Substitutions in a minibinder against an archaeal nucleotidyltransferase domain-containing protein

The starting design was a 64-residue minibinder that laid its first and third helices against a mostly helical surface of an archaeal nucleotidyltransferase domain-containing protein. Nothing was measured in the lab: every structure and outcome here was computed.

Target sequence: MYKKINISILEIFFQSPEQEFNVREVARLRNVSPATASKELHLLEKEKILKKREERNYLLFQSNLESDSYKDIKVYYMIRALRESGLINKLNDFYLKPTIVLYGSAAYGLDTSTSDVDLIVISEKTEAITNLRVYEHKINRAIHLMNIKELKELKNEHLINNVLNGILVQGSIQWI

Starting binder sequence: MPFDRSEFYKLLIKEFDLIKDFRNIDEFEEYFEKNSEDYKEEYGDRLKNLAKILYRIFSGDDDD

Predicted complex (target, then binder):
Amino acid sequence: MYKKINISILEIFFQSPEQEFNVREVARLRNVSPATASKELHLLEKEKILKKREERNYLLFQSNLESDSYKDIKVYYMIRALRESGLINKLNDFYLKPTIVLYGSAAYGLDTSTSDVDLIVISEKTEAITNLRVYEHKINRAIHLMNIKELKELKNEHLINNVLNGILVQGSIQWI
Amino acid sequence: MPFDRSEFYKLLIKEFDLIKDFRNIDEFEEYFEKNSEDYKEEYGDRLKNLAKILYRIFSGDDDD
Repeated sequence: MYKKINISILEIFFQSPEQEFNVREVARLRNVSPATASKELHLLEKEKILKKREERNYLLFQSNLESDSYKDIKVYYMIRALRESGLINKLNDFYLKPTIVLYGSAAYGLDTSTSDVDLIVISEKTEAITNLRVYEHKINRAIHLMNIKELKELKNEHLINNVLNGILVQGSIQWI
Repeated sequence: MPFDRSEFYKLLIKEFDLIKDFRNIDEFEEYFEKNSEDYKEEYGDRLKNLAKILYRIFSGDDDD
């Protein structure tokens, strides 16, 4: 029981890291009792995943962007969300099991509610995939997808470094 | 230099998929101590600590 409830609460904060929520808002959004929500929120705050502050008569909880554990769990969750949305399967079918790299802010757990999820696909197929809206709805983020044959096609040194420091969701990067 | 982030998250996903197979945190800790001997020292402790946090969050079986 608590496993599913805890996952649901984390989704609220991962989706909107800039927003604060009180206990009753979380309870309503996750369809659980205020007592259950309070217990879970305090557990997450104790583990430094969330932070809390007092505002006059109630507690407010927010994503703890200073926490390495928060960021690690958020990256883990994003990778799982990408797979569960069906996006990875779609890319496998279209690009024939390409190398897939998650980069940018989402690769560090630093994405906000308005951030793109930055993906690069490395494949011999150069045709650009279209109509990713169903996957964007499932993960509640815009998807920015680049497709290239090899990493050397990128001309921007900052972009290359960003990709190299990204998360290899599938495949391998060959630099030669 | 820093540990391989891709390998770290690959292992975290693997260990998280196993968490549901354990009855309590002590059983998970025993499993992880035995199996973490094969992990690189540079991220083994971080992976272990994070997996324990995930177990508490997902199991709801912490401080009863």

On binder helix 1, R5 hydrogen-bonded to the target backbone at A107 and N165, and S6 did so at L168. Binder F8, Y9, L12, I13 and F16 lay along the target helix bearing D72, V75, Y76, I79 and R80, and binder D17 formed a salt bridge with R80. On helix 3, binder R46 paired with target D72, while L50, I53, L54, I57 and F58 covered a patch that included target I7, L10, L44, E47, S69 and I73.

The first variant, Y9F+F16Y, increased predicted affinity over the starting design. Both positions lie on binder helix 1. Without its hydroxyl, residue 9 lost a hydrogen bond to target D72, but the ring stayed against D72, V75, I79 and I167 and also reached Y76. Residue 16, which had rested on target Y76, now only grazed it. A plain phenyl ring may suit the largely nonpolar surroundings of position 9, although neither substitution could be credited separately. Both were carried forward as the running best.

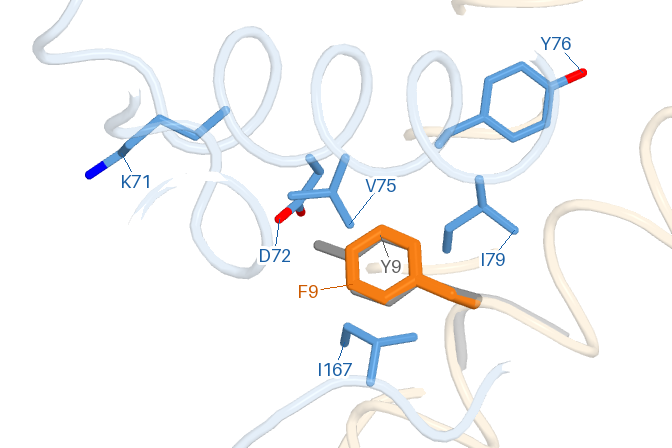
Y9F with the old side chain in gray, the new one in orange and target residues, including D72, V75, Y76, I79 and I167, in blue. Each close-up shows one of several predicted models, with close polar atoms joined by dashes; the text goes by what most predictions agree on, which may be fewer bonds.

With I53D, on binder helix 3, computed binding went down. The isoleucine had leaned on target E47, whereas the aspartate touched I73 and brought a negative charge close to that glutamate. Repulsion was a likely cause. The binder also shifted, bringing its Y16 onto target R80 while losing the salt bridge from D17 to R80 and the contact between I57 and target L44.

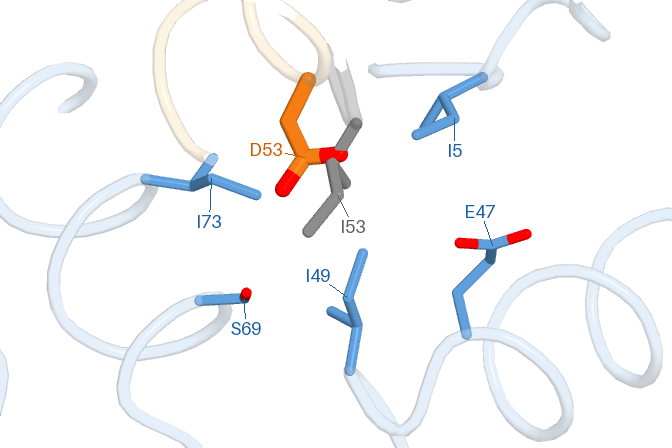
I53D beside target E47, I49, S69 and I73.

D61A was predicted to be neutral. In the binder's C-terminal tail, neither aspartate nor alanine held a lasting contact with the target, so removing the charge apparently cost nothing. The running best was unchanged.

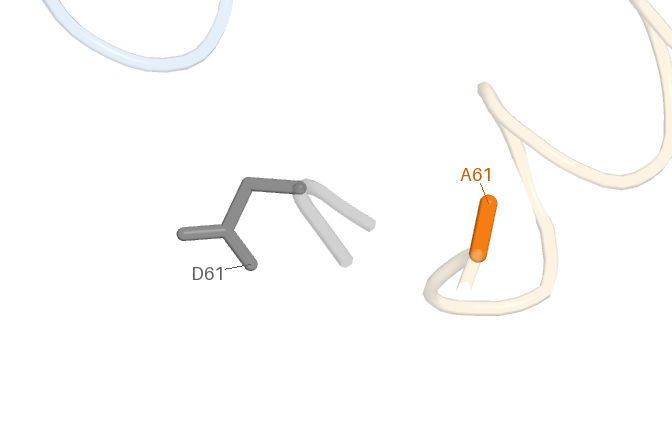
D61A with the old binder overlaid on the new pose and no target residue near enough to draw.

The helix 3 pair L54V+F58M underperformed the running best in silico by a wide margin. Binder L54 had spanned target I73 and Y76, but the shorter valine reached only I73. Binder F58 had lain against target K3 and I5, while methionine merely brushed R80. The binder moved, and its D17 lost the salt bridge to R80. Large hydrophobic side chains may help seat this helix, but the loss could not be divided between the substitutions.

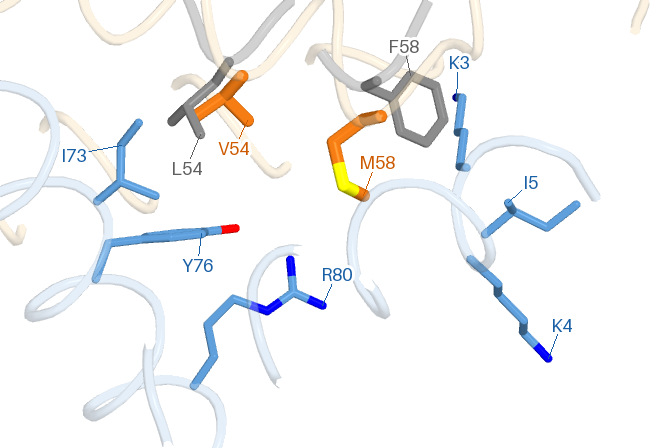
L54V+F58M with target K3, I5, I73, Y76 and R80.

Y16D was predicted to be deleterious. Where the binder's tyrosine had hardly met target Y76, aspartate lay against it, hydrogen-bonded to it and formed a salt bridge with target R80. These contacts did not explain the decline. One possibility is that they failed to repay the cost of stripping water from a carboxylate, a reminder that added contacts need not improve a design.

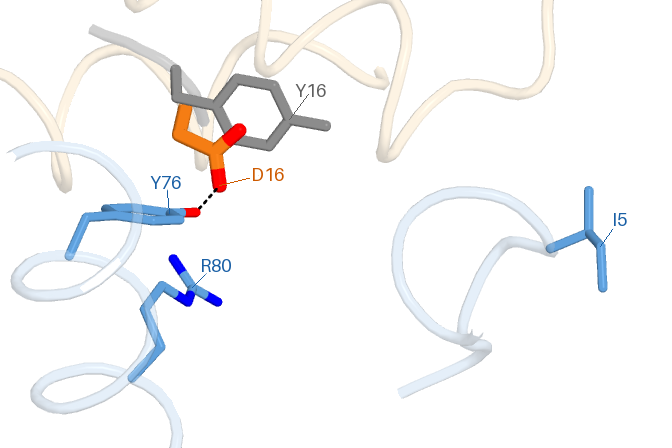
Y16D near target I5, Y76 and R80.

At the next position on helix 1, D17I decreased predicted affinity. The binder's aspartate had paired with target R80, and isoleucine found no stable partner. This suggested that the salt bridge was useful and that a hydrophobic side chain had nothing to offer in its place.

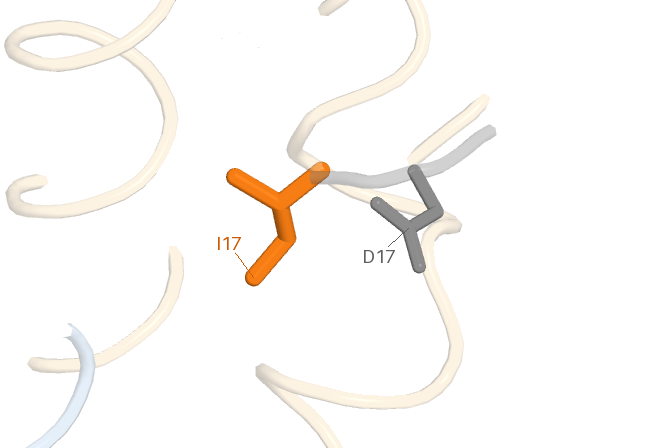
D17I with the old binder overlaid on the new pose and no target residue within drawing range.

Computed binding went up with R56K, on binder helix 3. Arginine and lysine both formed a salt bridge with target E47, so the charge pairing was preserved. Nearby, binder I53 gained a contact with target I49. The smaller charged group of lysine may have let the helix settle more closely there. R56K joined the running best.

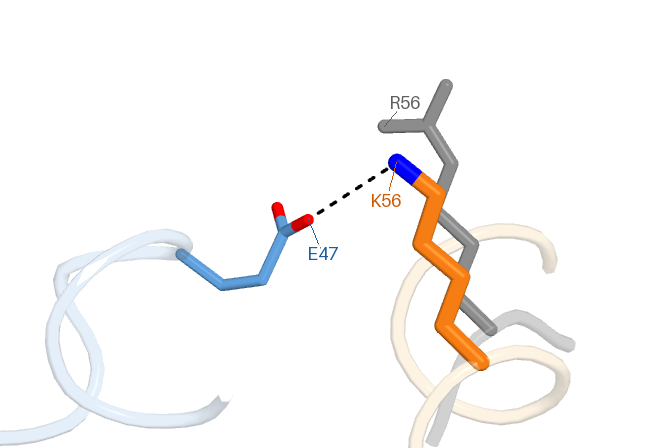
R56K and target E47.

G60F, just beyond binder helix 3, underperformed in silico. Neither glycine nor phenylalanine engaged the target consistently, so the contacts gave no explanation. Glycine often allows the backbone to turn at the end of a helix, and a bulky ring may have hindered that.

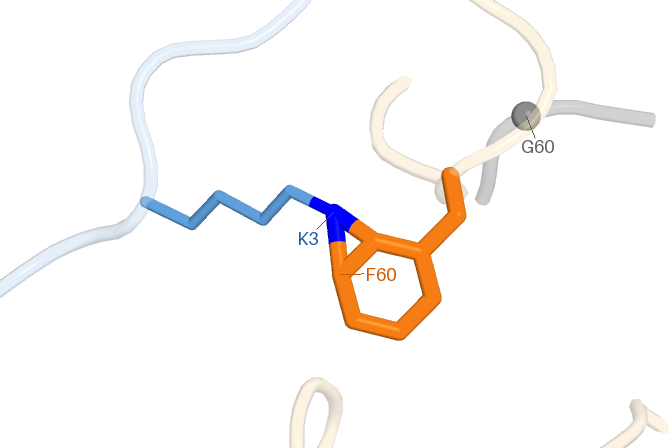
G60F near target K3.

L12E, on binder helix 1, sharply decreased predicted affinity. Glutamate still lay against target Y76, as leucine had, and binder F8 and Y16 gained contacts with target D72 and Y76, respectively. The problem was probably chemical: a charge had replaced a hydrophobic partner for the aromatic ring, in a spot also close to acidic D72.

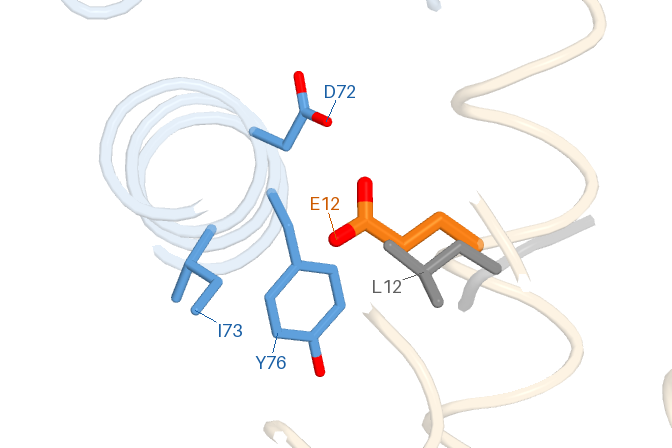
L12E among target D72, I73 and Y76.

L50Q, on binder helix 3, outperformed the running best in silico. Leucine had touched target S69, D72 and I73. Glutamine gave up I73 but hydrogen-bonded to both S69 and D72, and binder R46 came to rest against target D68. An amide can donate and accept hydrogen bonds without adding charge, which plausibly suited this polar patch better than leucine. The running best now carried Y9F+F16Y+R56K+L50Q.

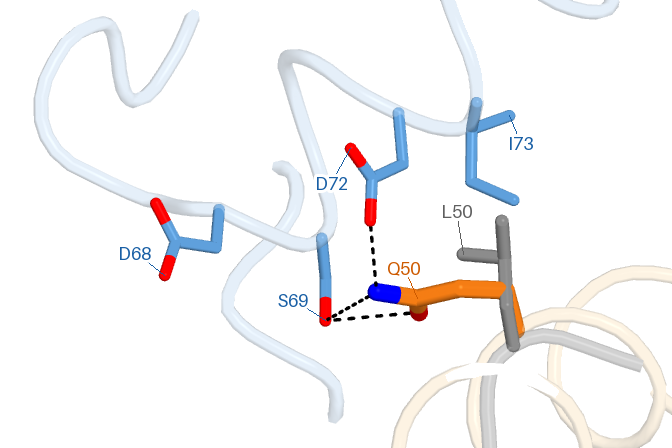
L50Q facing target D68, S69, D72 and I73.

D63N left computed binding essentially unchanged. This position in the binder's tail had no persistent target contact as either an acid or an amide, and the substitution was not kept.

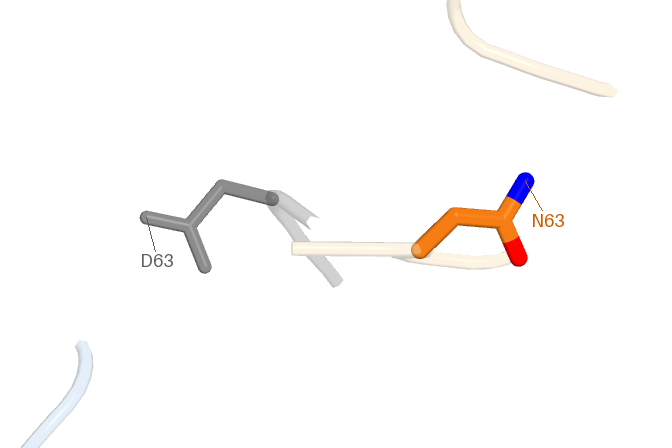
D63N with the old binder overlaid on the new pose and no target residue close enough to appear.

For D61E, the predicted effect was neutral. The longer side chain just skimmed target K4, where aspartate had made no regular contact, and binder F58 picked up target I5. Such glancing contact from the tail seemed to count for little, and D61 was retained.

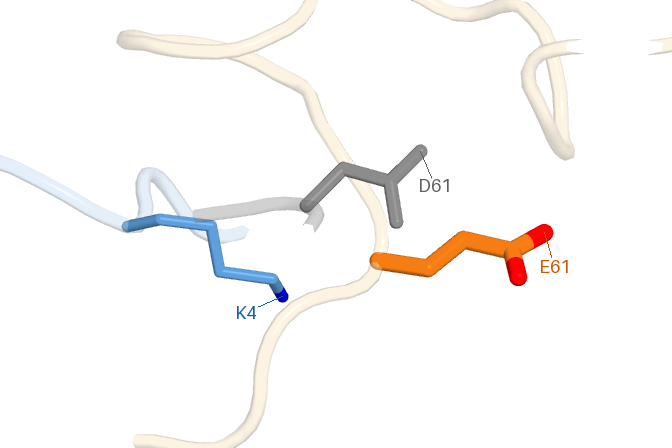
D61E near target K4.

I13Y, on binder helix 1, was predicted to be strongly deleterious. Isoleucine had fitted against target Y76 and I79, while tyrosine left I79 and extended toward R80 and R83. Binder F9 lost target Y76, D17 lost its salt bridge with R80, and F58 moved from target L10 to Y76 and R80. The ring was probably too large for the site and disturbed the packing of both helices.

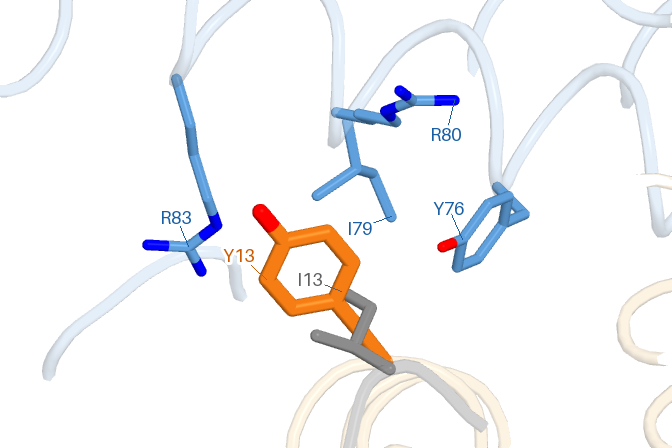
I13Y with target Y76, I79, R80 and R83.

Computed binding went down steeply for I13Y+D61E as well. The tyrosine again exchanged target I79 for R80 and R83, binder F9 and F58 again lost target Y76 and L10, and E61 had no lasting partner. Given the results for each substitution alone, I13Y most likely caused the drop. The salt bridge from binder D17 survived this time, which pointed toward poor packing as the shared problem.

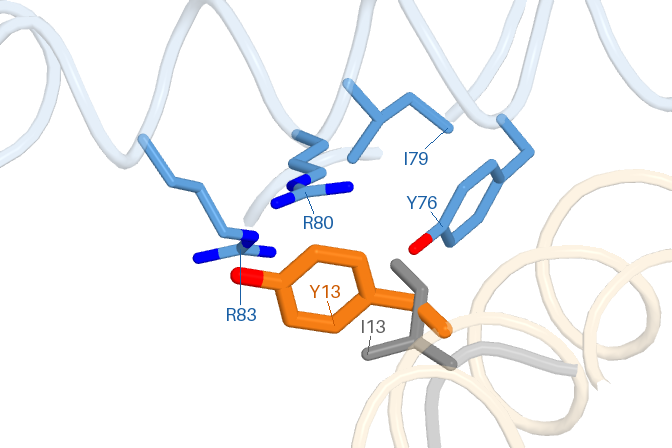
I13Y in the I13Y+D61E variant, with target Y76, I79, R80 and R83.

I53K+D61E decreased predicted affinity. Binder I53 had nestled among target E47, I49 and I73. Lysine formed a salt bridge with E47 and hydrogen bonds to its backbone and to target S69, but abandoned both isoleucines. Binder I57 gained target I49, F9 lost Y76, and E61 stayed free. Because D61E alone had been neutral, the lysine was the likelier cause. With both charges faring poorly at position 53, hydrophobic packing appeared to matter more there than pairing with E47.

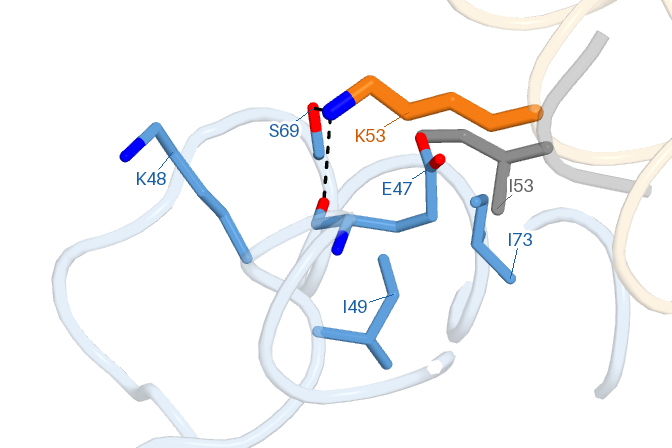
I53K among target E47, K48, I49, S69 and I73.

The variant Q50R underperformed in silico. Arginine kept the hydrogen bond to target S69, touched I73 and replaced glutamine's hydrogen bond to D72 with a salt bridge. Binder R46, however, lost its contact with target D68. Since R46 already paired with D72, a second arginine may have crowded it and concentrated too much positive charge. Glutamine stayed.

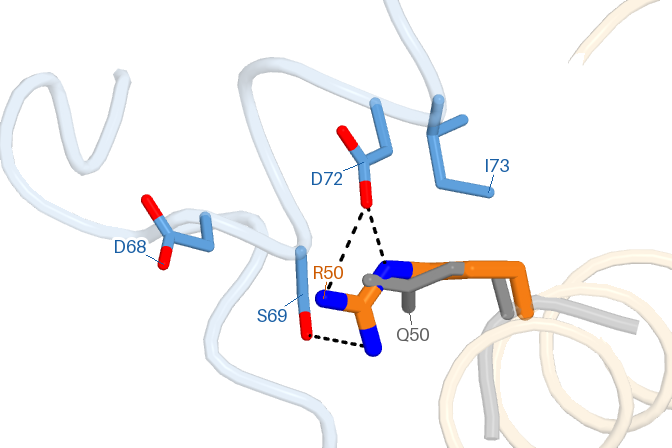
Q50R facing target D68, S69, D72 and I73.

Predicted affinity held about steady with I53V. Valine no longer reached target E47 but kept the contacts with I49 and I73, while binder F58 gained target Y2 and F9 lost Y76. This fitted the idea that position 53 mainly needed a nonpolar side chain against the target's isoleucines. The running best kept I53.

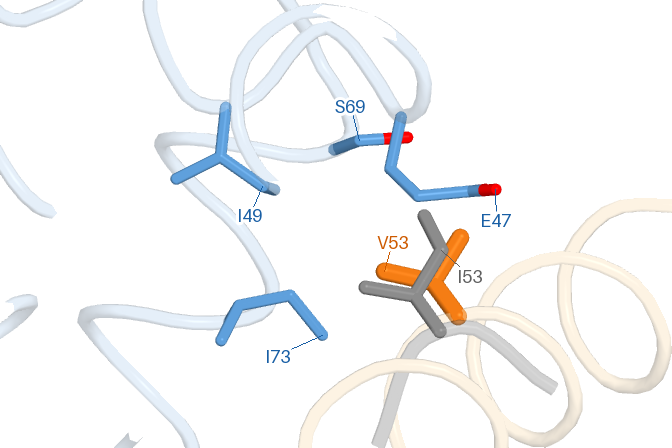
I53V beside target E47, I49, S69 and I73.

S6E, near the start of binder helix 1, brought a large decrease in predicted affinity. Serine had hydrogen-bonded to the backbone of L168, in a target strand, and glutamate touched that residue without making the bond. Despite new contacts elsewhere, binder F9 and L12 lost target Y76, and I13 lost I79. The small hydroxyl probably anchored the helix at a distance that the longer, charged side chain could not match.

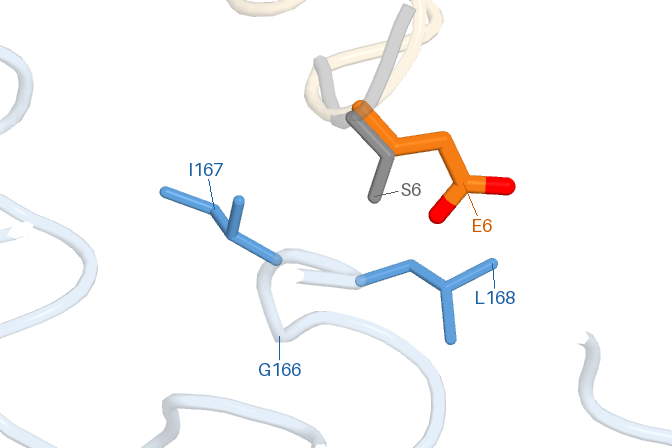
S6E beside target G166, I167 and L168.

The best design overall was Y9F+F16Y+L50Q+R56K, which far outperformed the starting design in silico and had a confidently predicted interface.

Final binder sequence: MPFDRSEFFKLLIKEYDLIKDFRNIDEFEEYFEKNSEDYKEEYGDRLKNQAKILYKIFSGDDDD

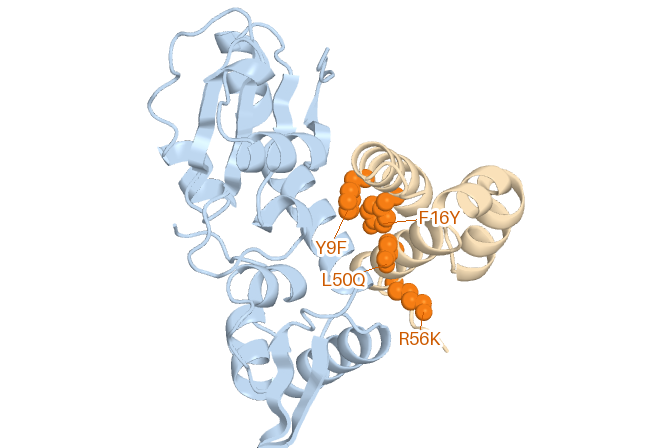
The final complex, with the target in pale blue, the binder in pale orange and the side chains that differ from the start as orange spheres.

Taken together, the predictions favored a hydrophobic core against target I73, V75, Y76 and I79. On binder helix 1, that meant leucine at 12, a compact isoleucine at 13 and phenylalanine at 9, the last tested only together with Y16. On helix 3, it meant isoleucine or valine at 53, with L54 and F58 better retained than replaced as a pair.

Around that core, the predictions favored specific polar partners from the binder: serine at 6 for the backbone of target L168, aspartate at 17 for R80, glutamine at 50 for S69 and D72, and lysine at 56 for E47. Binder R5, R46, I57 and D62, which paired with target K39 in the final design, also made contacts but were never varied. The choices to avoid were glutamate at 6 or 12, tyrosine at 13, aspartate at 16, isoleucine at 17, arginine at 50, either charge at 53 and phenylalanine at 60, while the substitutions tried at tail positions 61 and 63 made little predicted difference.